A leucine on one of its helices marked the site addressed on the target, an acetolactate synthase 3 regulatory subunit domain protein from Robiginitomaculum sp. Charged residues and a strand lay nearby. The binder was a 120-residue nanobody.

Target sequence: MNTQTLHIEFEPAEGAVLRLIGLVERRGYDVCSIHLPPSSDGSMSLDLGVMARDVGRDIGVLRRQIHRLVGVRRVLGGMDNKDKRAGGQNGEA

Starting nanobody: QVQLVETGGGLVQAGGSLRLSCAASGNPPEFKVTGWFRQAPGKQRELVAAINSTGLAAYADSVKGRFTISRDNTKGSVYLQMNSLKPEDTAVYYCAANFGPWIGGDGYYWGRGTQVTVSS

Co-folded model of the target and the binder:
Amino acid sequence: MNTQTLHIEFEPAEGAVLRLIGLVERRGYDVCSIHLPPSSDGSMSLDLGVMARDVGRDIGVLRRQIHRLVGVRRVLGGMDNKDKRAGGQNGEA
Amino acid sequence: QVQLVETGGGLVQAGGSLRLSCAASGNPPEFKVTGWFRQAPGKQRELVAAINSTGLAAYADSVKGRFTISRDNTKGSVYLQMNSLKPEDTAVYYCAANFGPWIGGDGYYWGRGTQVTVSS
């Protein structure tokens, strides 16, 4: 399975970074990289490299779950399963 | 009932080093993600470093290359090695951990903090 990158922008709150990482892991993804870009204009950013533990997981579900969290402004990145189904070859999507 | 306790703070000259330790007491749940935060006078508490269940670490830009977070899975302790300290690193340092499974809107334990003071 490919590593996919999520970019998450959120309101500063104590423990938010730890909560986001924990949620991703609980939803069946291995976290392969964590980056904390410099904050812009009063918000915080988190870049996560993630890899699904099981075949067929839809990162779109994960993005929506993250987006419902209080204080999350944007969740970007990853390729939905619809985009991947047509090209199930060796290599990056 | 679970308490996180930070140790290792103190006064140090610029360029010096300190090692902070974070230990849990009581019968803690399994912690999946742990981190160090700091709060300088008049500033918001900010994340310094985080470490996940597999030992993958991330750092705020301001401390990359100078600080190292690590974890002893046997003891469940988390450490912050702070090298090349600057006066700007002066703050109260807090250990925090989430437990799994995550439930509801909290699920974090915080320590009481340990003061780090870096003199110029």

All structures and binding changes described here came from a computational model, and none was measured. Numbering is sequential along each chain and follows no antibody convention.

At the start, that leucine, target L18, met binder V33, F37 and Y108. Binder V33 also touched target I21, while Y108 hydrogen-bonded to the target backbone at G15, L18 and R19. In the nanobody framework, R45 formed a salt bridge with target E14, W110 rested against the same glutamate, and L47 covered target V17 and L36. In CDR2, N52 hydrogen-bonded to target E25, and L56 and A58 lay along the target strand from V31 to I34. Each mutant was built from and compared with the reference, the best design up to that point.

## Position 53

With S to T at position 53, predicted binding deteriorated. The CDR2 serine had only grazed target E25, and the threonine mutant could not be placed confidently on the target. Threonine keeps the hydroxyl, so its added methyl group may have been hard to accommodate.

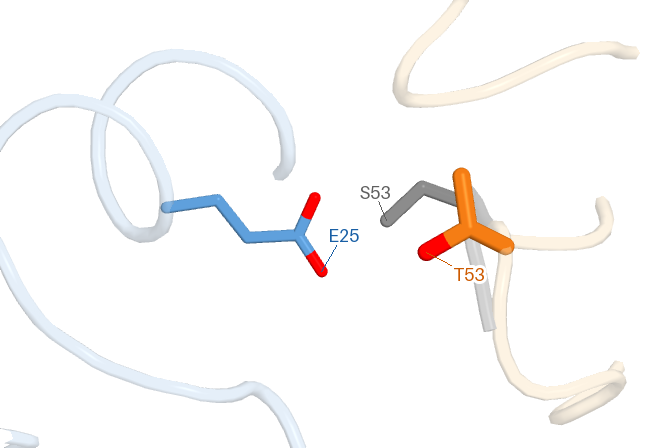
S to T at binder position 53 beside target E25, with the old side chain gray, the new one orange and target residues blue. Dashes in these pictures mark polar contacts in a single prediction; a bond that most other predictions lack is treated as absent in the text.

## Position 102

W to E at position 102 was expected to come out level with the reference. The CDR3 tryptophan had brushed target R26, but the glutamate formed no lasting contact, despite its complementary charge. Binder Y108 also lost its hold on target R19 at no evident cost. The mutation was not kept.

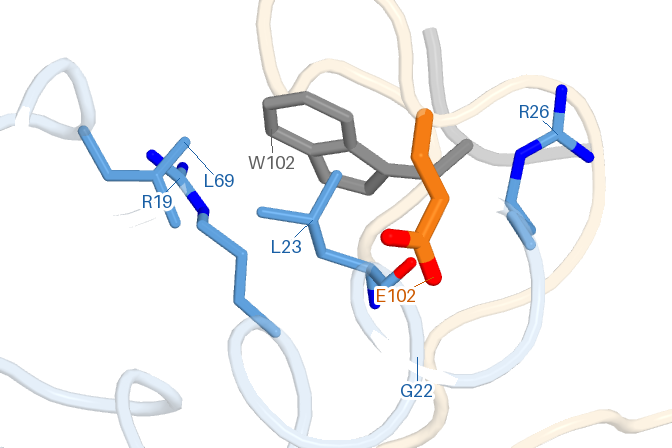
W to E at position 102, with target R19, G22, L23, R26 and L69.

## Position 58

A to G at position 58 was a probable wash. Alanine had rested against target I34, whereas glycine only skimmed I34 and L36. The methyl group apparently contributed little, and the reference stood.

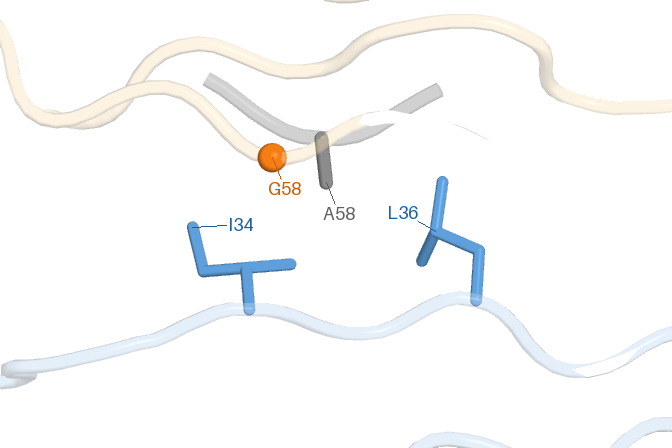
A to G at position 58, with target I34 and L36.

## Position 97

For the mutant carrying A to F at position 97, modelled association was disfavored. This CDR3 alanine had no persistent target contact, and phenylalanine left the complex uncertain. The ring may have crowded its neighbors, but no contacts were available to show this.

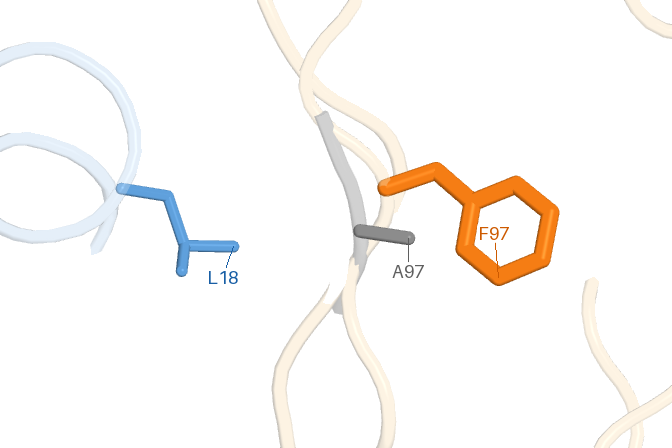
A to F at position 97, with target L18.

## Position 35

G to Q at position 35 seemed, in the model, to hurt binding severely. The CDR1 glycine had lightly touched target L18, and no reliable complex emerged with glutamine. A side chain here plausibly took up space that the leucine needed.

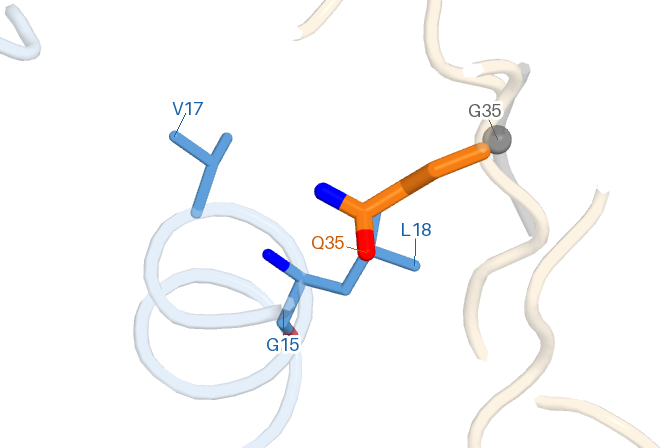
G to Q at position 35, laid onto the earlier design's pose, with target G15, V17 and L18.

## Position 53, proline

With S to P at position 53, predicted binding deteriorated sharply, and the binding mode became uncertain. Proline removes both the hydroxyl and the backbone NH beside target E25 and constrains the loop. Together with the threonine result, this suggested a position with strict geometric demands.

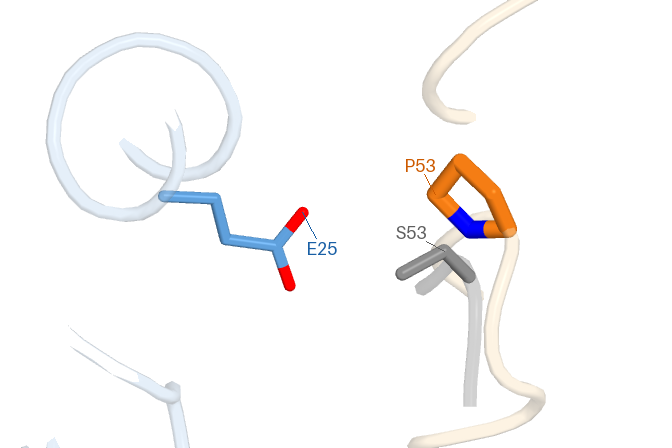
S to P at position 53, with target E25.

## Position 56

L to V at position 56 was expected to come out ahead. Leucine had spanned target V31 through I34, while valine covered only C32, S33 and I34. Binder N52 gained a hydrogen bond to the V31 backbone, although Y108 lost its bond to target G15. The shorter side chain perhaps let CDR2 settle closer to the strand. This mutant became the reference.

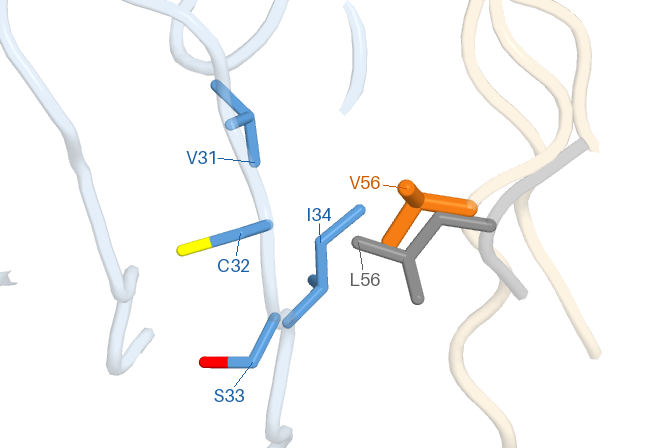
L to V at position 56, with target V31, C32, S33 and I34.

## Positions 34 and 35

T to I at position 34 with G to K at position 35 was a probable large impairment. Both original binder residues had grazed target L18, and the mutant gave no trustworthy complex. Lysine may have crowded the leucine, as proposed for glutamine, but the two mutations could not be judged separately.

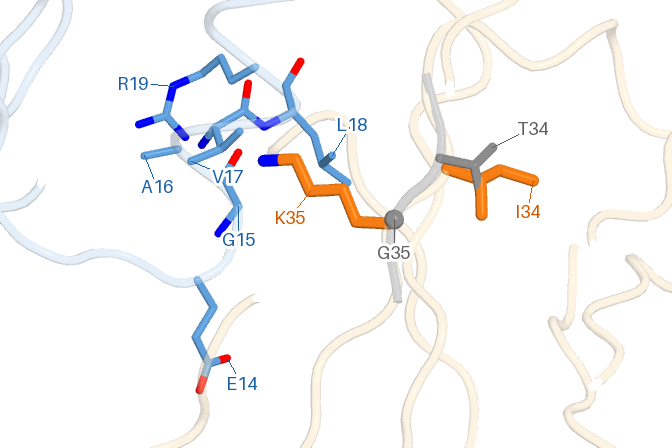
T to I at position 34 and G to K at position 35, laid onto the earlier design's pose, with target E14 through R19.

## Position 98

For N to Y at position 98, modelled association was favored over the reference. Asparagine had scarcely reached target R26, whereas tyrosine lay against L18, R19 and G22. Glycine leaves an open patch on a helix, which probably suited the flat ring. Binder P101 also gained contact with target R26, and Y108 recovered its hydrogen bond to G15. The tyrosine was carried forward.

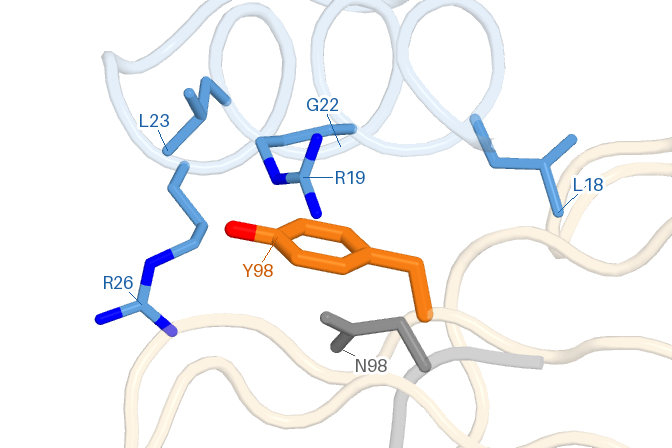
N to Y at position 98, with target L18, R19, G22, L23 and R26.

## Positions 52 and 58

N to S at position 52 with A to G at position 58 seemed to help predicted binding. Serine gave up the asparagine's hydrogen bonds to target E25 and V31, and glycine loosened contact with target I34 and L36. Binder S53, however, now bonded to E25 through both backbone and side chain. This may have outweighed the further losses of a salt bridge from binder D106 to target R19 and of Y108's contact with L18. Glycine alone had been neutral in an earlier background, but serine was never tested alone. Both mutations entered the reference.

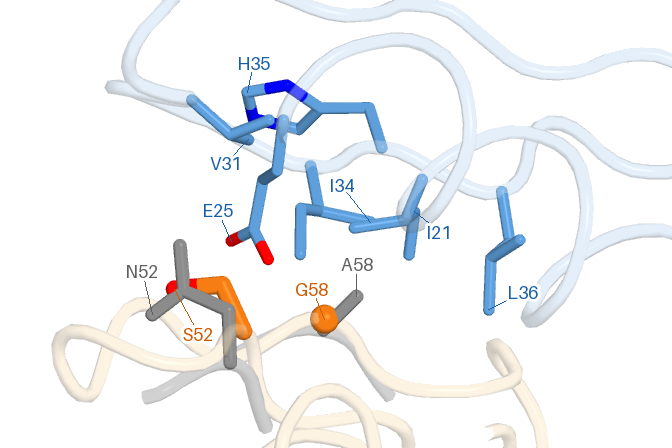
N to S at position 52 and A to G at position 58, with target I21, E25, V31, I34, H35 and L36.

## Positions 33 and 50

With V to A at position 33 and A to L at position 50, predicted binding deteriorated greatly. Binder residue 33 kept target I21 but lost L18. Residue 50 traded faint contacts with those two for firmer ones with V17 and I34. Either uncovering L18 or adding bulk could have been responsible.

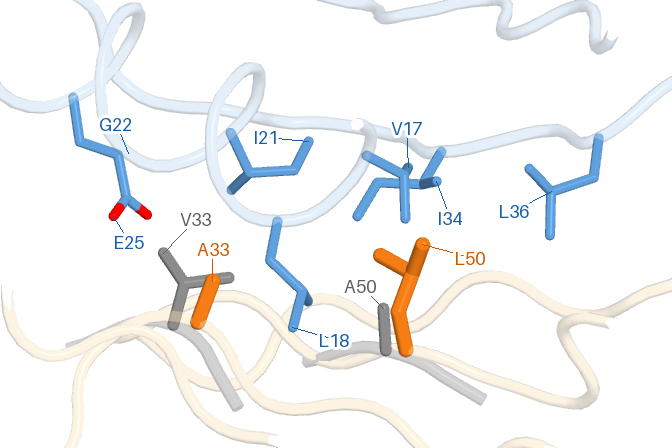
V to A at position 33 and A to L at position 50, with target V17, L18, I21, G22, E25, I34 and L36.

## Position 58, leucine

G to L at position 58 was expected to fall far behind the reference. Leucine pressed against target I34, H35 and L36, where glycine had made only glancing contact. The added bulk may have held CDR2 away from its preferred position.

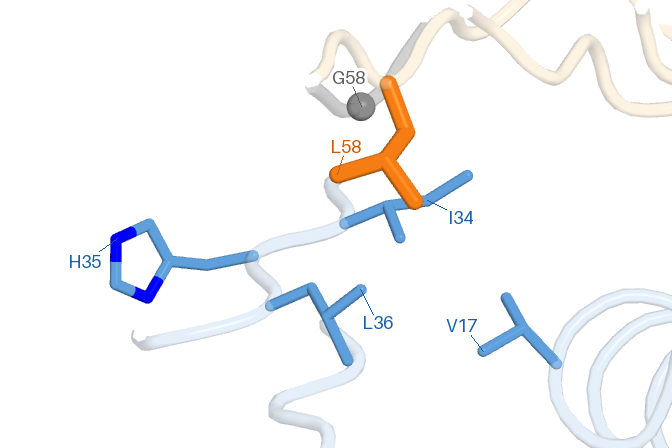
G to L at position 58, with target V17, I34, H35 and L36.

## Position 108

Y to V at position 108 was a probable wash. Valine lost the hydrogen bond to target G15 and only brushed G15, L18 and R19. The salt bridge from binder D106 to R19 returned, perhaps compensating. Tyrosine was retained.

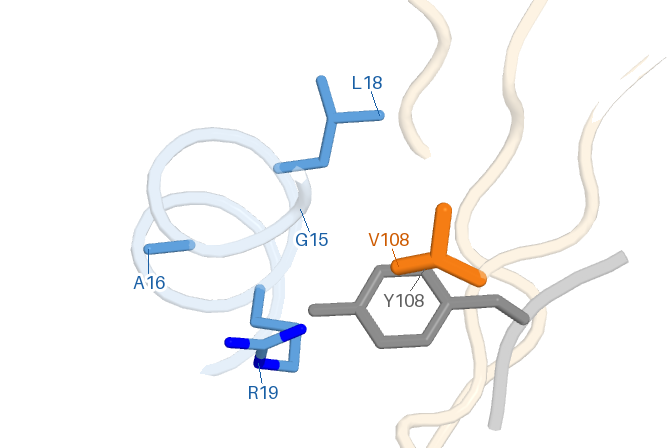
Y to V at position 108, with target G15, A16, L18 and R19.

## Position 103

For I to S at position 103, modelled association was on par with the reference. Neither side chain engaged the target consistently, which probably explained the indifference to polarity. The mutation was not adopted.

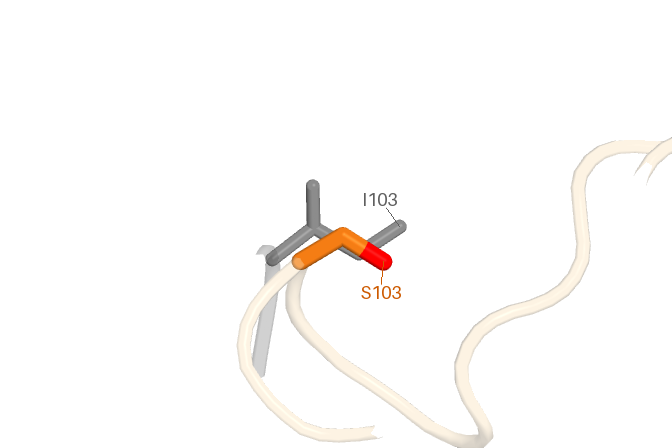
I to S at position 103, with no target residue close enough to be drawn.

## Position 102, serine

W to S at position 102 appeared neutral in the model. Serine, like tryptophan, only grazed target R26. As with glutamate, the large ring seemed dispensable, though the reference kept it.

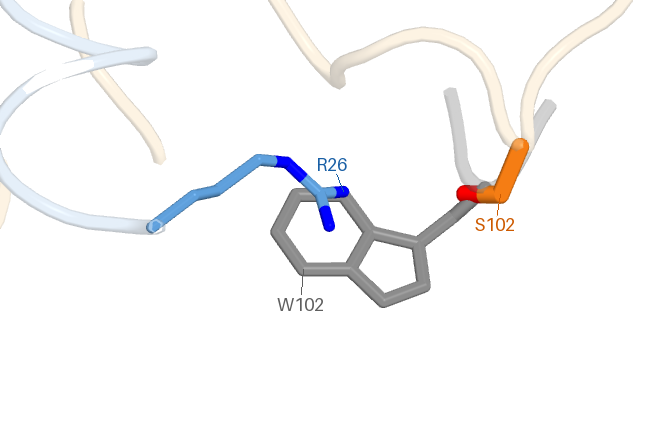
W to S at position 102, with target R26.

## Position 52

With S to H at position 52, predicted binding deteriorated steeply. Histidine replaced serine's light contacts by leaning on target E25 and V31 and hydrogen-bonding to E25. Both bonds from binder S53 to that glutamate disappeared, suggesting that the ring had displaced a better partner.

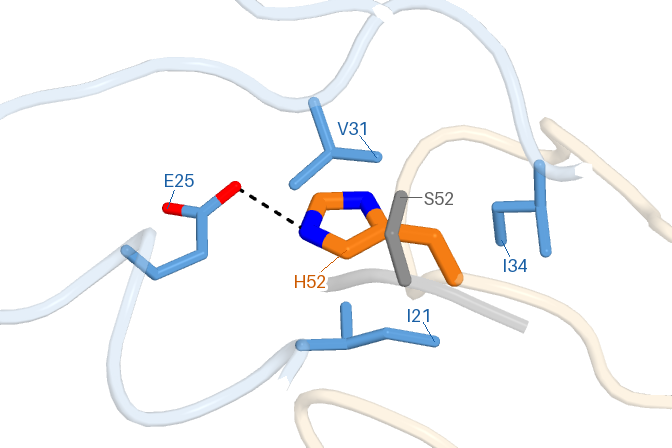
S to H at position 52, with target I21, E25, V31 and I34.

## Position 57

A to I at position 57 was expected to come out far behind. Both residues only skimmed target I34, and binder W102 gained contact with target L23. These contacts did not explain the loss.

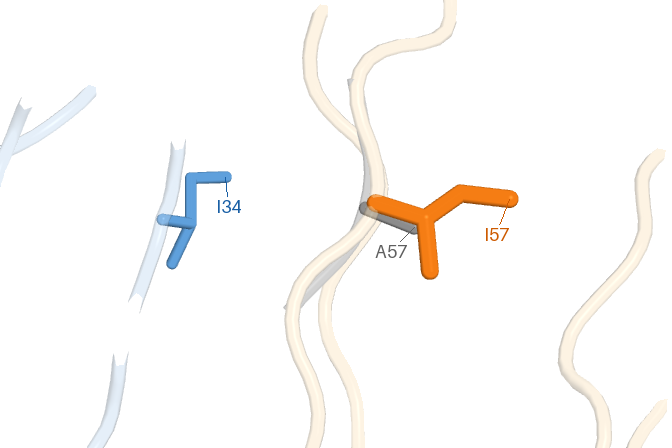
A to I at position 57, with target I34.

## Position 58, isoleucine

G to I at position 58 was a probable major impairment. Isoleucine made fuller contact than glycine with target I34 and L36. As with leucine, a hydrophobic match apparently could not make up for lack of room.

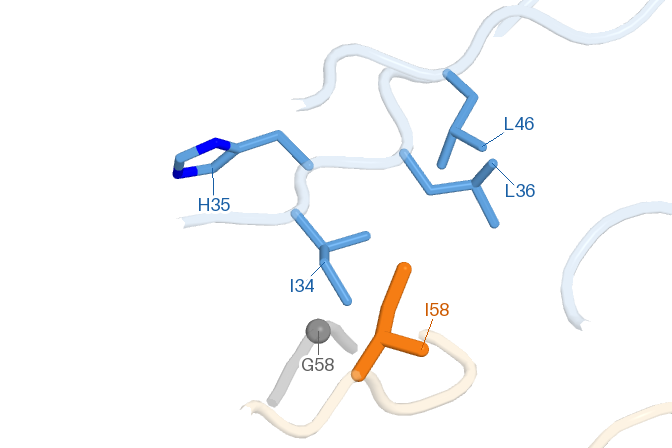
G to I at position 58, with target I34, H35, L36 and L46.

## Position 58, glutamate

For G to E at position 58, modelled association was strongly disfavored. Glutamate reached target I34, H35 and L36, hydrogen-bonding to H35 and the L36 backbone. Since polar and nonpolar replacements fared alike, size was the likeliest shared cause.

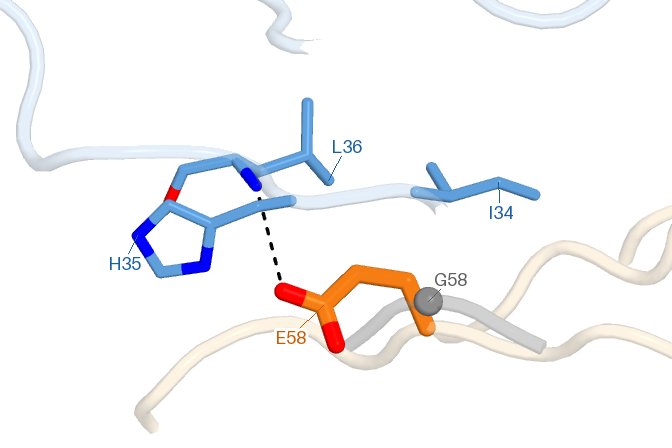
G to E at position 58, with target I34, H35 and L36.

## The resulting interface

The best design combined L to V at position 56, N to Y at position 98, N to S at position 52 and A to G at position 58. It was predicted to bind far better than the starting nanobody, with a confidently modelled interface.

Final sequence: QVQLVETGGGLVQAGGSLRLSCAASGNPPEFKVTGWFRQAPGKQRELVAAISSTGVAGYADSVKGRFTISRDNTKGSVYLQMNSLKPEDTAVYYCAAYFGPWIGGDGYYWGRGTQVTVSS

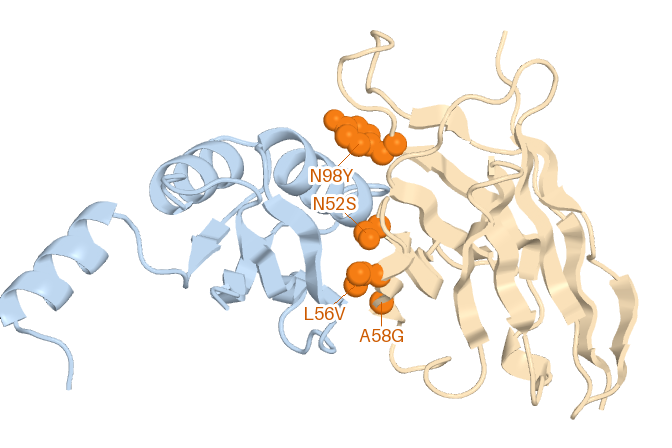
The final complex, with the target pale blue, the binder pale orange and side chains that differ from the start as orange spheres.

On the target helix, the predictions favored hydrophobic cover for L18 and I21, supplied by binder V33 and F37, and a tyrosine at position 98 across L18, R19 and G22. Target E25 was best served by serine at binder position 53, with a small neighbor at 52. Along the target strand, they favored a compact valine at binder position 56 and minimal bulk at 58. The framework contacts of R45 and W110 with target E14, and of L47 with V17 and L36, were present in both the starting and final designs but were never varied.

Binder positions 102, 103 and 108 tolerated the substitutions tried. The predictions argued against threonine or proline at 53 and against large side chains at 35, 52, 57, 58 and 97, even where these added contacts.